# Mutations in a three-helix minibinder against MobC

The binder covered a mostly helical surface of MobC, a plasmid mobilization relaxosome protein from Thomasclavelia. Leucine, isoleucine, methionine and aromatic side chains made up much of this surface, interspersed with polar and charged groups. All structures and outcomes described here were computed, and none was measured.

Target sequence: METHNSKKNTKDQRLEIRLSAYDLEKLKRKASAMDLSNSELIRRLVKYGVCYKIDFNSIDDILYQLSKIGTNINQITRGINTAVIKGEEIDADQMMETLNNYYNSLKALQLTCEQYFKDNSIKQLKKITIDD

Starting binder sequence: MKELRRDLEKLKELLEKVEKNPNKPSKKLIKKIEKLIALVAYFIAIFEALEKREKGGDSDIEDIFYFRDILDDFFEEFEE

This is the structural model for those sequences.
Amino acid sequence: METHNSKKNTKDQRLEIRLSAYDLEKLKRKASAMDLSNSELIRRLVKYGVCYKIDFNSIDDILYQLSKIGTNINQITRGINTAVIKGEEIDADQMMETLNNYYNSLKALQLTCEQYFKDNSIKQLKKITIDD
Amino acid sequence: MKELRRDLEKLKELLEKVEKNPNKPSKKLIKKIEKLIALVAYFIAIFEALEKREKGGDSDIEDIFYFRDILDDFFEEFEE
């Protein structure tokens, strides 16, 4: 069904979908809270709702870089155990550097996520709730 | 996602060892480890919500924007 073939808002097309019992109950509760039929709620979600599509390949690259830093965290943990056994001081400067590198990778991940939300054109959605 | 969960456990292990070390490092180091644990846990929650939503699961998109606001607060505190 394409909107371009609609006859000026005539509701003459039919859609049948299968829902889990949980999803169907949630649809009914949201529609009832808004004084809408299930069909009218669905029509509003089509007109005003947003779906996000996330490019997981870019996120996977960031996650891979984070795992490489995690290997360095393991090396620091082993160094702490050795220092405890030998009574030596912990190398706090190296540990802080590794943690800051991990922080910078998480910041890059946040920027990547924000770019995908921006590309999907809406940074915030209006929520249809029972309390509305 | 296995990578983030693996990193979370490594950070928790690191924090436990640092806190119980008789030659305890500075409180600044402990606080940074704690903040990183919180950030990774929130990223895991965000990605779990996004994966559930992409697979057609029931996930409120508002949770994603809530996590972003929390992460912005953590990044500001981390840079101090």
């Amino acid at each position: 069904m394409e909107t371009h073939n609609s006859k000026k808002n005539t509701k003459d097309q039919r859609l049948e979908i299968r829902l889990s019992a949980y999803d169907l109950e949630k649809l009914k509760r949201k529609a009832s809270a808004m004084d809408l039929s299930n069909s009218e709620l669905i029509r509003r979600l089509v007109k005003y709702g947003v779906c996000y599509k996330i490019d997981f390949n870019s996120i996977d690259d960031i996650l891979y870089q984070l795992s490489k830093i995690g290997t360095n965290i393991n090396q620091i943990t082993r160094g702490i155990n050795t220092a405890v056994i030998k009574g030596e001081e912990i190398d706090a400067d190296q540990m802080m550097e590794t943690l800051n590198n991990y922080y910078n990778s998480l910041k890059a991940l946040q920027l990547t996520c924000e770019q995908y939300f921006k590309d999907n054109s809406i940074k915030q959605l209006k929520k249809i709730t029972i309390d509305d | 996602m296995k990578e983030l969960r693996r990193d979370l456990e490594k950070l928790k292990e690191l924090l436990e060892k640092v806190e119980k070390n008789p030659n305890k490092p500075s409180k600044k180091l402990i606080k940074k480890i704690e903040k990183l644990i919180a950030l990774v846990a929130y990223f895991i929650a965000i990605f779990e919500a996004l994966e559930k939503r992409e697979k057609g699961g029931d996930s409120d998109i508002e949770d994603i924007f809530y996590f972003r606001d929390i992460l912005d607060d953590f990044f500001e505190e981390f840079e101090e």

Each round mutated the template, the best binder so far, and was compared with it.

## Round 1: positions 7 and 47

Binder Asp7 was mutated to Glu and Phe47 to Tyr. Asp7 had hydrogen-bonded to target Tyr102, while Phe47 lay against target Ile59, Leu63, Leu109 and Cys113. Predicted affinity was lower, and the variant could not be placed reliably. A hydroxyl may have suited the nonpolar surroundings of position 47 poorly, although the two mutations were not separated.

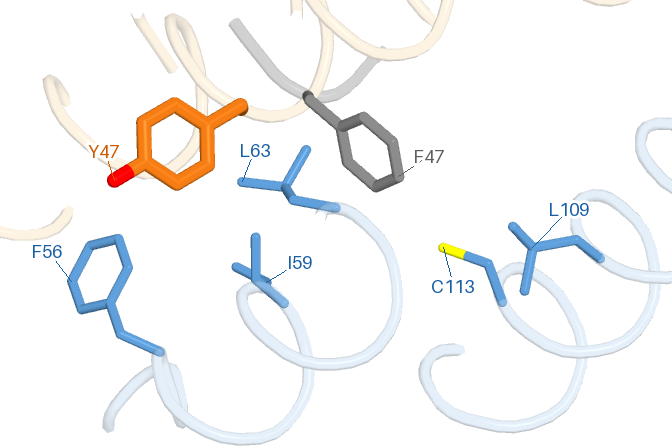
Binder Phe47 to Tyr, with the old side chain in gray, the new one in orange, and target residues including Ile59, Leu63 and Leu109 in blue. Dashes in these pictures mark polar contacts in a single prediction; the text follows the consensus of the predictions, so the two can differ.

## Round 2: position 36

Leu36 to Ser replaced a binder residue touching target Leu99, Tyr102 and Tyr103. The modelled interaction got stronger, and the variant became the template. Ser36 retained only the Tyr102 contact, but the binder shifted: its Lys10 gained a hydrogen bond to target Asn74, while its Asp7 lost the one to Tyr102. The smaller side chain probably let the helices settle differently.

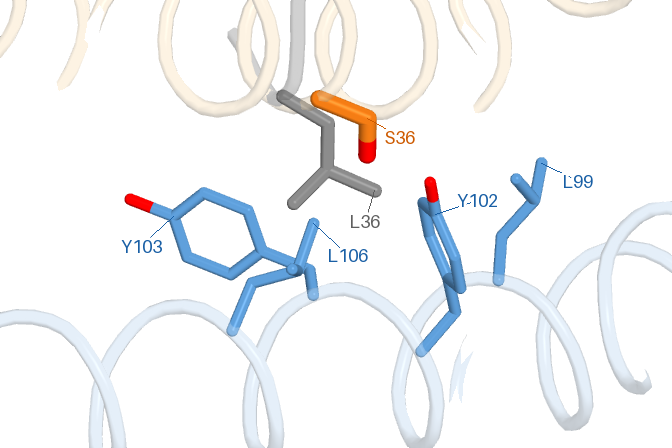
Binder Leu36 to Ser, with target Leu99, Tyr102 and Tyr103.

## Round 3: positions 11, 42 and 64

The mutations were Leu11 to Val, Tyr42 to Asp and Ile64 to Gln. Leu11 had touched target Ile73 and Tyr102, Tyr42 had met target Gln110 and hydrogen-bonded to Glu114, and Ile64 had no consistent partner. Predicted affinity was much lower, with no dependable binding arrangement. Lost packing at position 11 or repulsion between Asp42 and target Glu114 could have contributed.

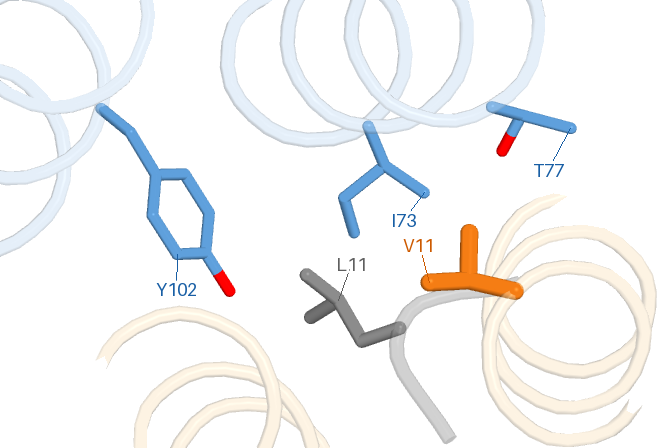
Binder Leu11 to Val, with target Ile73, Thr77 and Tyr102.

## Round 4: positions 21, 32 and 42

Asn21 to Trp, at a loop residue touching target Ile90, accompanied Lys32 to Ser and Tyr42 to His. Lys32 had lain across target Met96, Leu99 and Tyr103 and hydrogen-bonded to Asn100; Tyr42 had engaged target Gln110 and Glu114. The set was predicted to weaken binding greatly and left the complex uncertain. One plausible cause was that serine lacked lysine's reach.

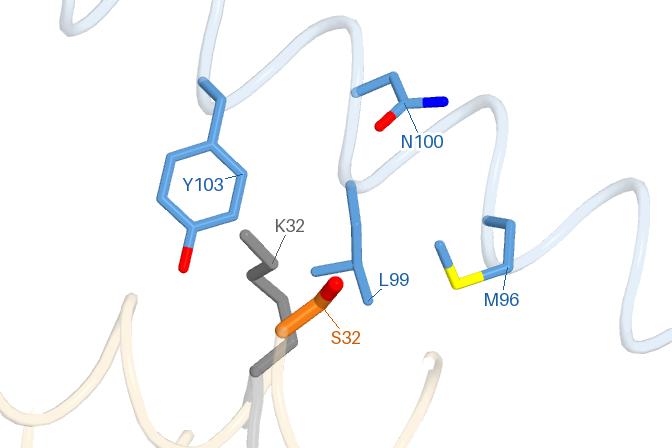
Binder Lys32 to Ser, with target Met96, Leu99, Asn100 and Tyr103.

## Round 5: positions 4, 10 and 54

This round combined Leu4 to Ala, Lys10 to Asn and Glu54 to Lys. The old residues had touched target Leu66, Ile73 and Phe56, respectively, and Lys10 had also hydrogen-bonded to target Asn74. The combination was predicted to boost binding and was carried forward. Ala4 and Lys54 kept their predecessors' partners, while Asn10 preserved the hydrogen bond and met target Thr77. Binder Glu3, Asp7 and Val40 gained contacts, suggesting a closer overall fit.

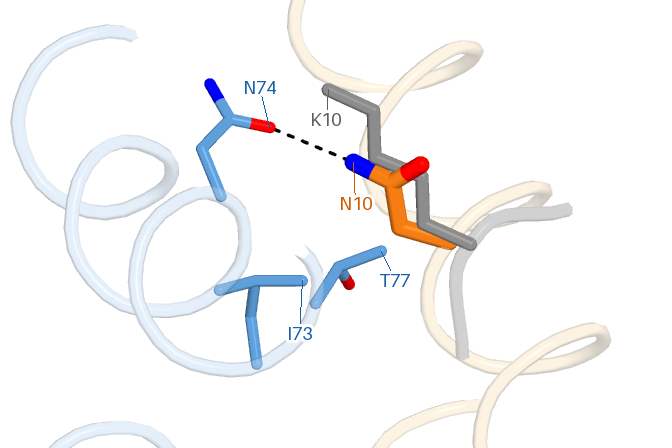
Binder Lys10 to Asn, with target Ile73, Asn74 and Thr77.

## Round 6: positions 21, 46 and 53

Asn21 was mutated to Arg, Ile46 to Met and Arg53 to His. Asn21 had grazed target Ile90, Ile46 had no regular partner, and Arg53 had rested on target Ile54. The modelled interaction got much weaker, and no reliable arrangement emerged to show which mutation mattered.

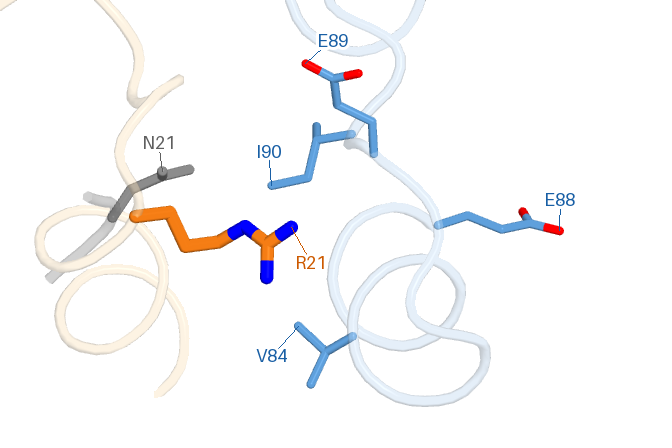
Binder Asn21 to Arg, with target Glu88, Glu89 and Ile90.

## Round 7: position 54

Lys54 to Glu restored the original binder residue beside target Phe56. Predicted affinity was lower, so lysine stayed. Glutamate still touched Phe56, and contacts alone did not explain the difference. A positive charge may have better suited a target helix that also carried Asp60.

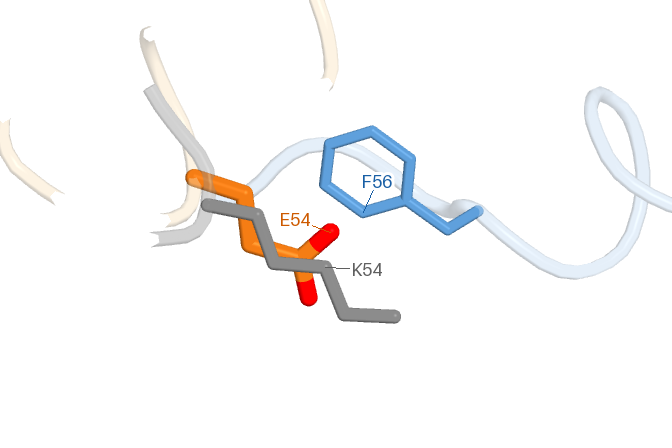
Binder Lys54 to Glu, with target Phe56 and the old binder overlaid on the new pose.

## Round 8: positions 14 and 43

Leu14 to Val was paired with Phe43 to Leu. Leu14 had contacted target Ile76, Ile80 and Leu99, and Phe43 had contacted target Leu66, Leu106, Leu109 and Gln110. Predicted affinity was essentially unchanged, and the template stood. The smaller residues gave up Ile76, Leu99 and Leu109, and some packing was lost elsewhere. Gains, including a salt bridge from binder Lys54 to target Asp60, may have compensated.

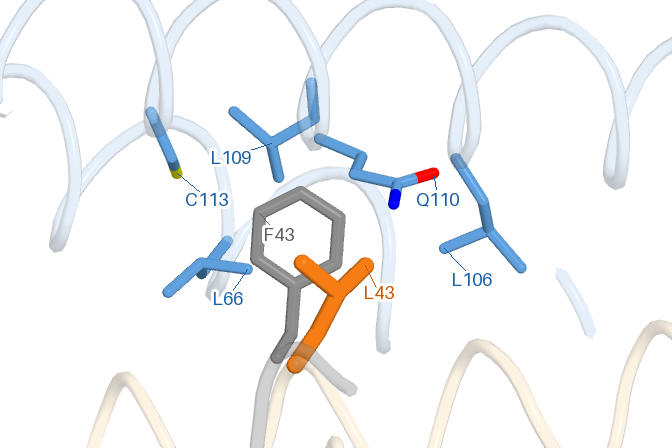
Binder Phe43 to Leu, with target Leu66, Leu106, Leu109 and Gln110.

## Round 9: positions 36 and 47

The mutations were Ser36 to Asp, beside target Tyr102, and Phe47 to Met, against target Ile59, Ile62 and Leu63. They were predicted to diminish binding sharply, leaving the binder's placement unresolved. Burying a charge or exchanging a rigid ring for a flexible chain could each have been costly.

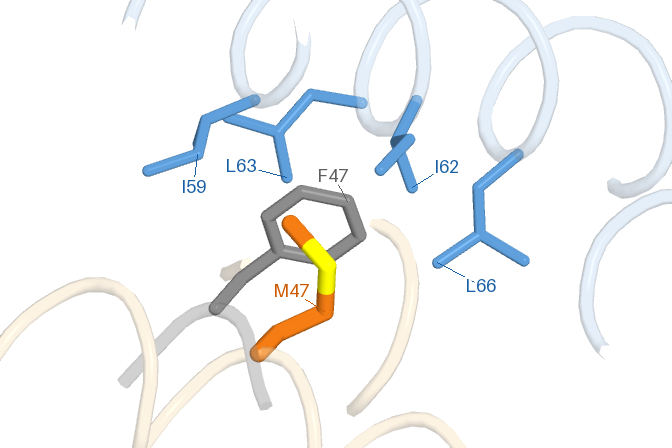
Binder Phe47 to Met, with target Ile59, Ile62 and Leu63.

## Round 10: position 6

Arg6 to Leu replaced a residue that had only brushed target Asn74. The modelled interaction stayed about the same, and the mutation was not kept. Leu6 found no steady partner, consistent with a peripheral position.

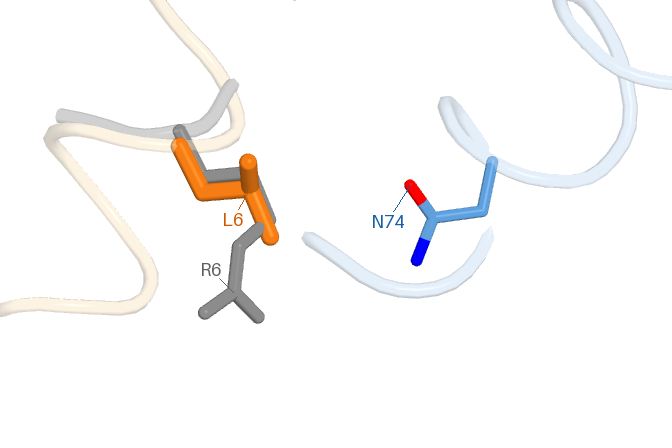
Binder Arg6 to Leu, with target Asn74.

## Round 11: position 29

Leu29 to Arg changed a residue of the binder's second helix that had nestled against target Met95 and Met96. Predicted affinity was far lower, and the complex was poorly defined. The methionines probably offered the charged group little compensation for losing its surrounding water.

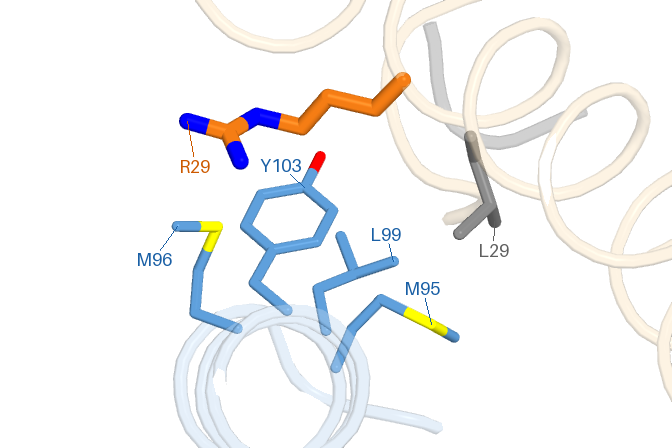
Binder Leu29 to Arg, with target Met95, Met96 and Leu99.

## Round 12: positions 10, 21, 23 and 54

This round introduced Asn10 to Ile, Asn21 to Arg, Asn23 to Gln and Lys54 to Arg. Asn10 had hydrogen-bonded to target Asn74 and touched Thr77. Asn21 and Asn23 had grazed target Ile90 and Glu89, respectively, and Lys54 had leaned on target Phe56. The set was predicted to strengthen binding and entered the template.

Ile10 now lay against target Ile73. Arg21 and Gln23 packed more fully and hydrogen-bonded to the target backbone at Glu88 and Ile90, respectively. Arg54 kept the Phe56 contact and added a salt bridge to target Asp60. Longer polar side chains and added nonpolar packing may both have helped, but no mutation was isolated.

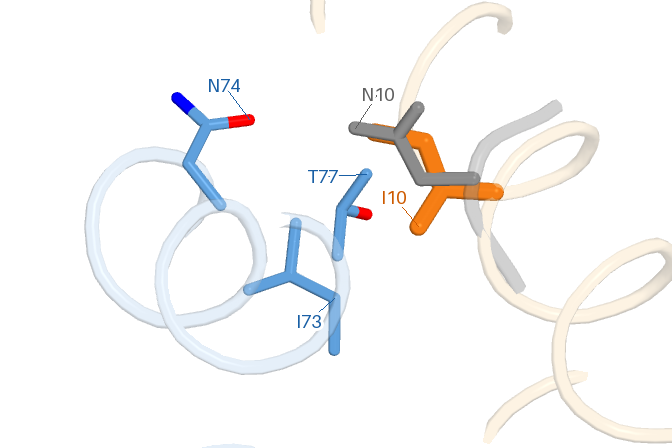
Binder Asn10 to Ile, with target Ile73, Asn74 and Thr77.

## Round 13: position 54

Arg54 to Trp replaced the partner of target Phe56 and Asp60. The modelled interaction got far weaker, with no trustworthy placement. Tryptophan could not form the salt bridge, and its rigid bulk may have fitted poorly despite the aromatic neighbor.

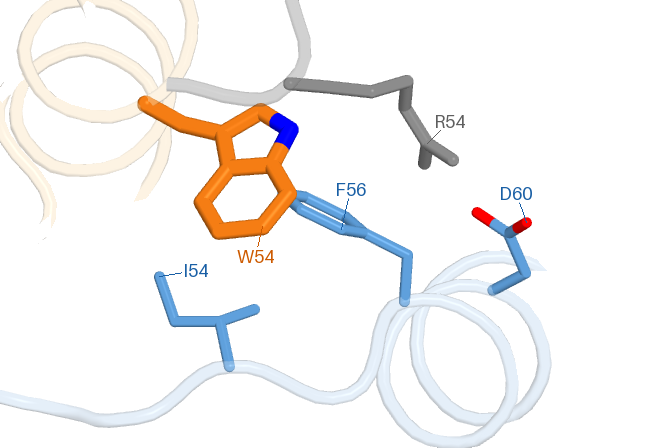
Binder Arg54 to Trp, overlaid on the earlier design's pose, with target Ile54, Phe56 and Asp60.

## Round 14: positions 21, 47 and 54

Arg21 was mutated to Ser, Phe47 to Val and Arg54 to Glu. Arg21 had engaged target Glu88 and Ile90; Phe47, target Ile59, Ile62, Leu63 and Leu66; and Arg54, target Phe56 and Asp60. Predicted affinity was much lower. Val47 reached only Leu63, and neither Ser21 nor Glu54 held a steady contact. Shortened side chains and a reversed charge probably shared the cost.

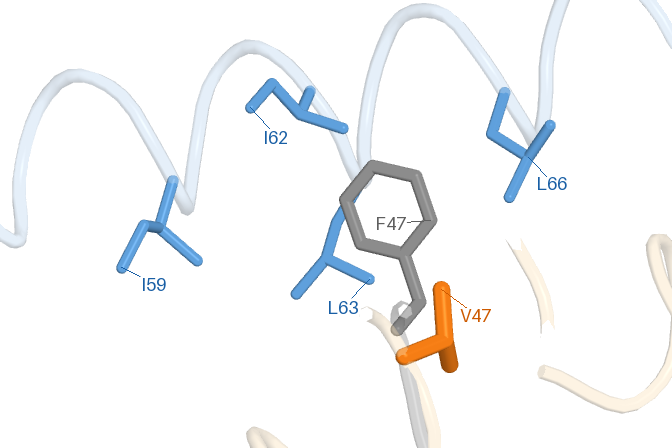
Binder Phe47 to Val, with target Ile59, Ile62, Leu63 and Leu66.

## Round 15: position 60

Asp60 to Trp altered a binder loop residue salt-bridged to target Lys26. Predicted affinity remained similar, and the template was retained. The binder shifted, Trp60 had no consistent partner, and binder Phe65 left target Tyr52 and Phe117. The contacts did not explain why these losses mattered so little.

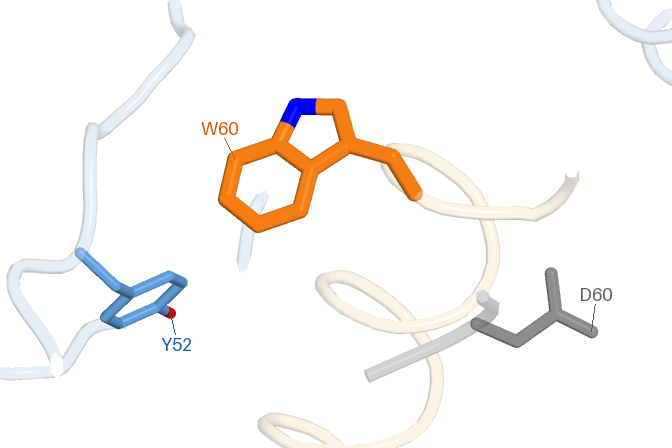
Binder Asp60 to Trp, with target Tyr52 and the old binder overlaid on the new pose.

## Round 16: positions 7 and 46

Asp7 to Asn was combined with Ile46 to Met. Asp7 had hydrogen-bonded to target Tyr102 in this template, whereas Ile46 lacked a stable contact. Predicted affinity was higher, and both mutations were adopted. Asn7 hydrogen-bonded to the backbone of target Ile69 and touched Ile73 and Tyr102, while Met46 skimmed target Cys113 and Phe117. An amide can donate a hydrogen bond where a carboxylate cannot, which may have contributed, though neither mutation was tested alone.

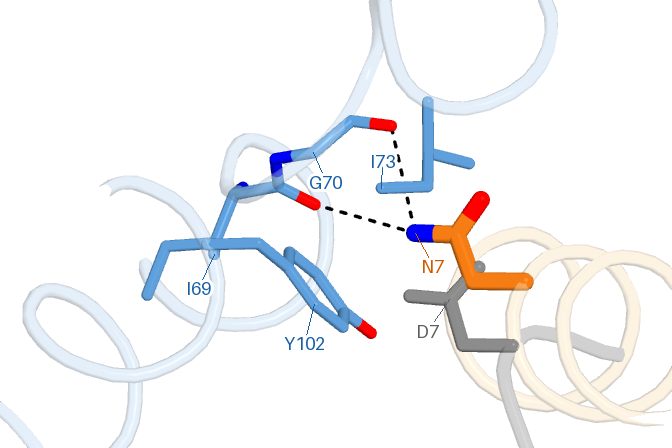
Binder Asp7 to Asn, with target Ile69, Ile73 and Tyr102.

## Round 17: positions 28, 29 and 43

The mutations were Lys28 to Glu, Leu29 to Arg and Phe43 to Leu. Lys28 had touched target Met96; Leu29, target Met95 and Met96; and Phe43, target Leu66, Leu106, Leu109 and Gln110. They were predicted to weaken binding severely and gave no credible complex. Arg29 was the likeliest cause, having produced a similar result alone.

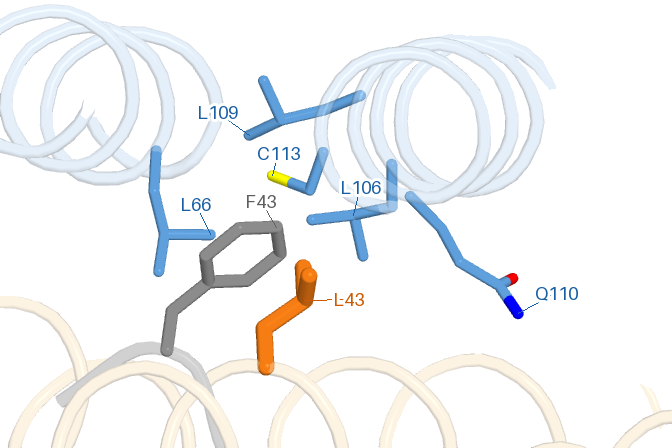
Binder Phe43 to Leu, with target Leu66, Leu106, Leu109 and Gln110.

## Final design and predicted preferences

The round 16 template was the best design, with far higher predicted affinity than the start. Its net mutations were Leu4 to Ala, Asp7 to Asn, Lys10 to Ile, Asn21 to Arg, Asn23 to Gln, Leu36 to Ser, Ile46 to Met and Glu54 to Arg.

Final binder sequence: MKEARRNLEILKELLEKVEKRPQKPSKKLIKKIEKSIALVAYFIAMFEALEKRRKGGDSDIEDIFYFRDILDDFFEEFEE

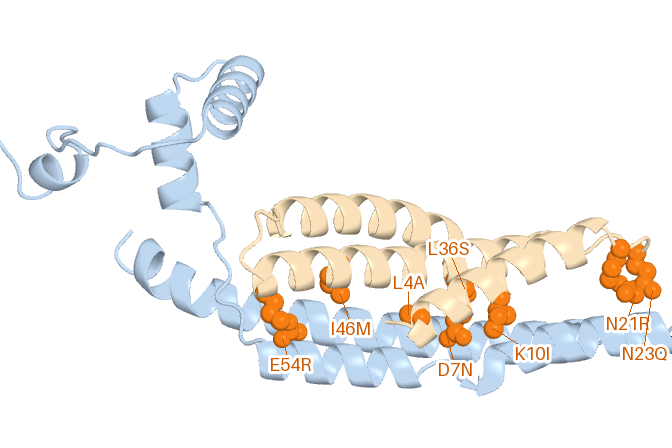
The final complex, with the target in pale blue, the binder in pale orange, and side chains differing from the start as orange spheres.

The predictions favored a long nonpolar binder face: Ile10, Leu11 and Leu14 along target Ile73, Ile76 and Ile80; Leu29 on target Met95 and Met96; and Phe43 and Phe47 among the target's leucines and isoleucines. Single mutations supported a small serine over leucine at binder position 36, leucine over arginine at 29, and a flexible, positive side chain at 54, near target Phe56 and Asp60. Grouped mutations suggested hydrogen-bond donors at 7 and 21 able to reach the target backbone, and a long lysine at 32.

The clearest binder residues to avoid were arginine at 29 and glutamate or tryptophan at 54. Every variant that replaced binder Leu11, Lys32, Tyr42, Phe47 or Arg53, or put aspartate at 36, also had lower predicted affinity, although each carried other mutations that could have been responsible.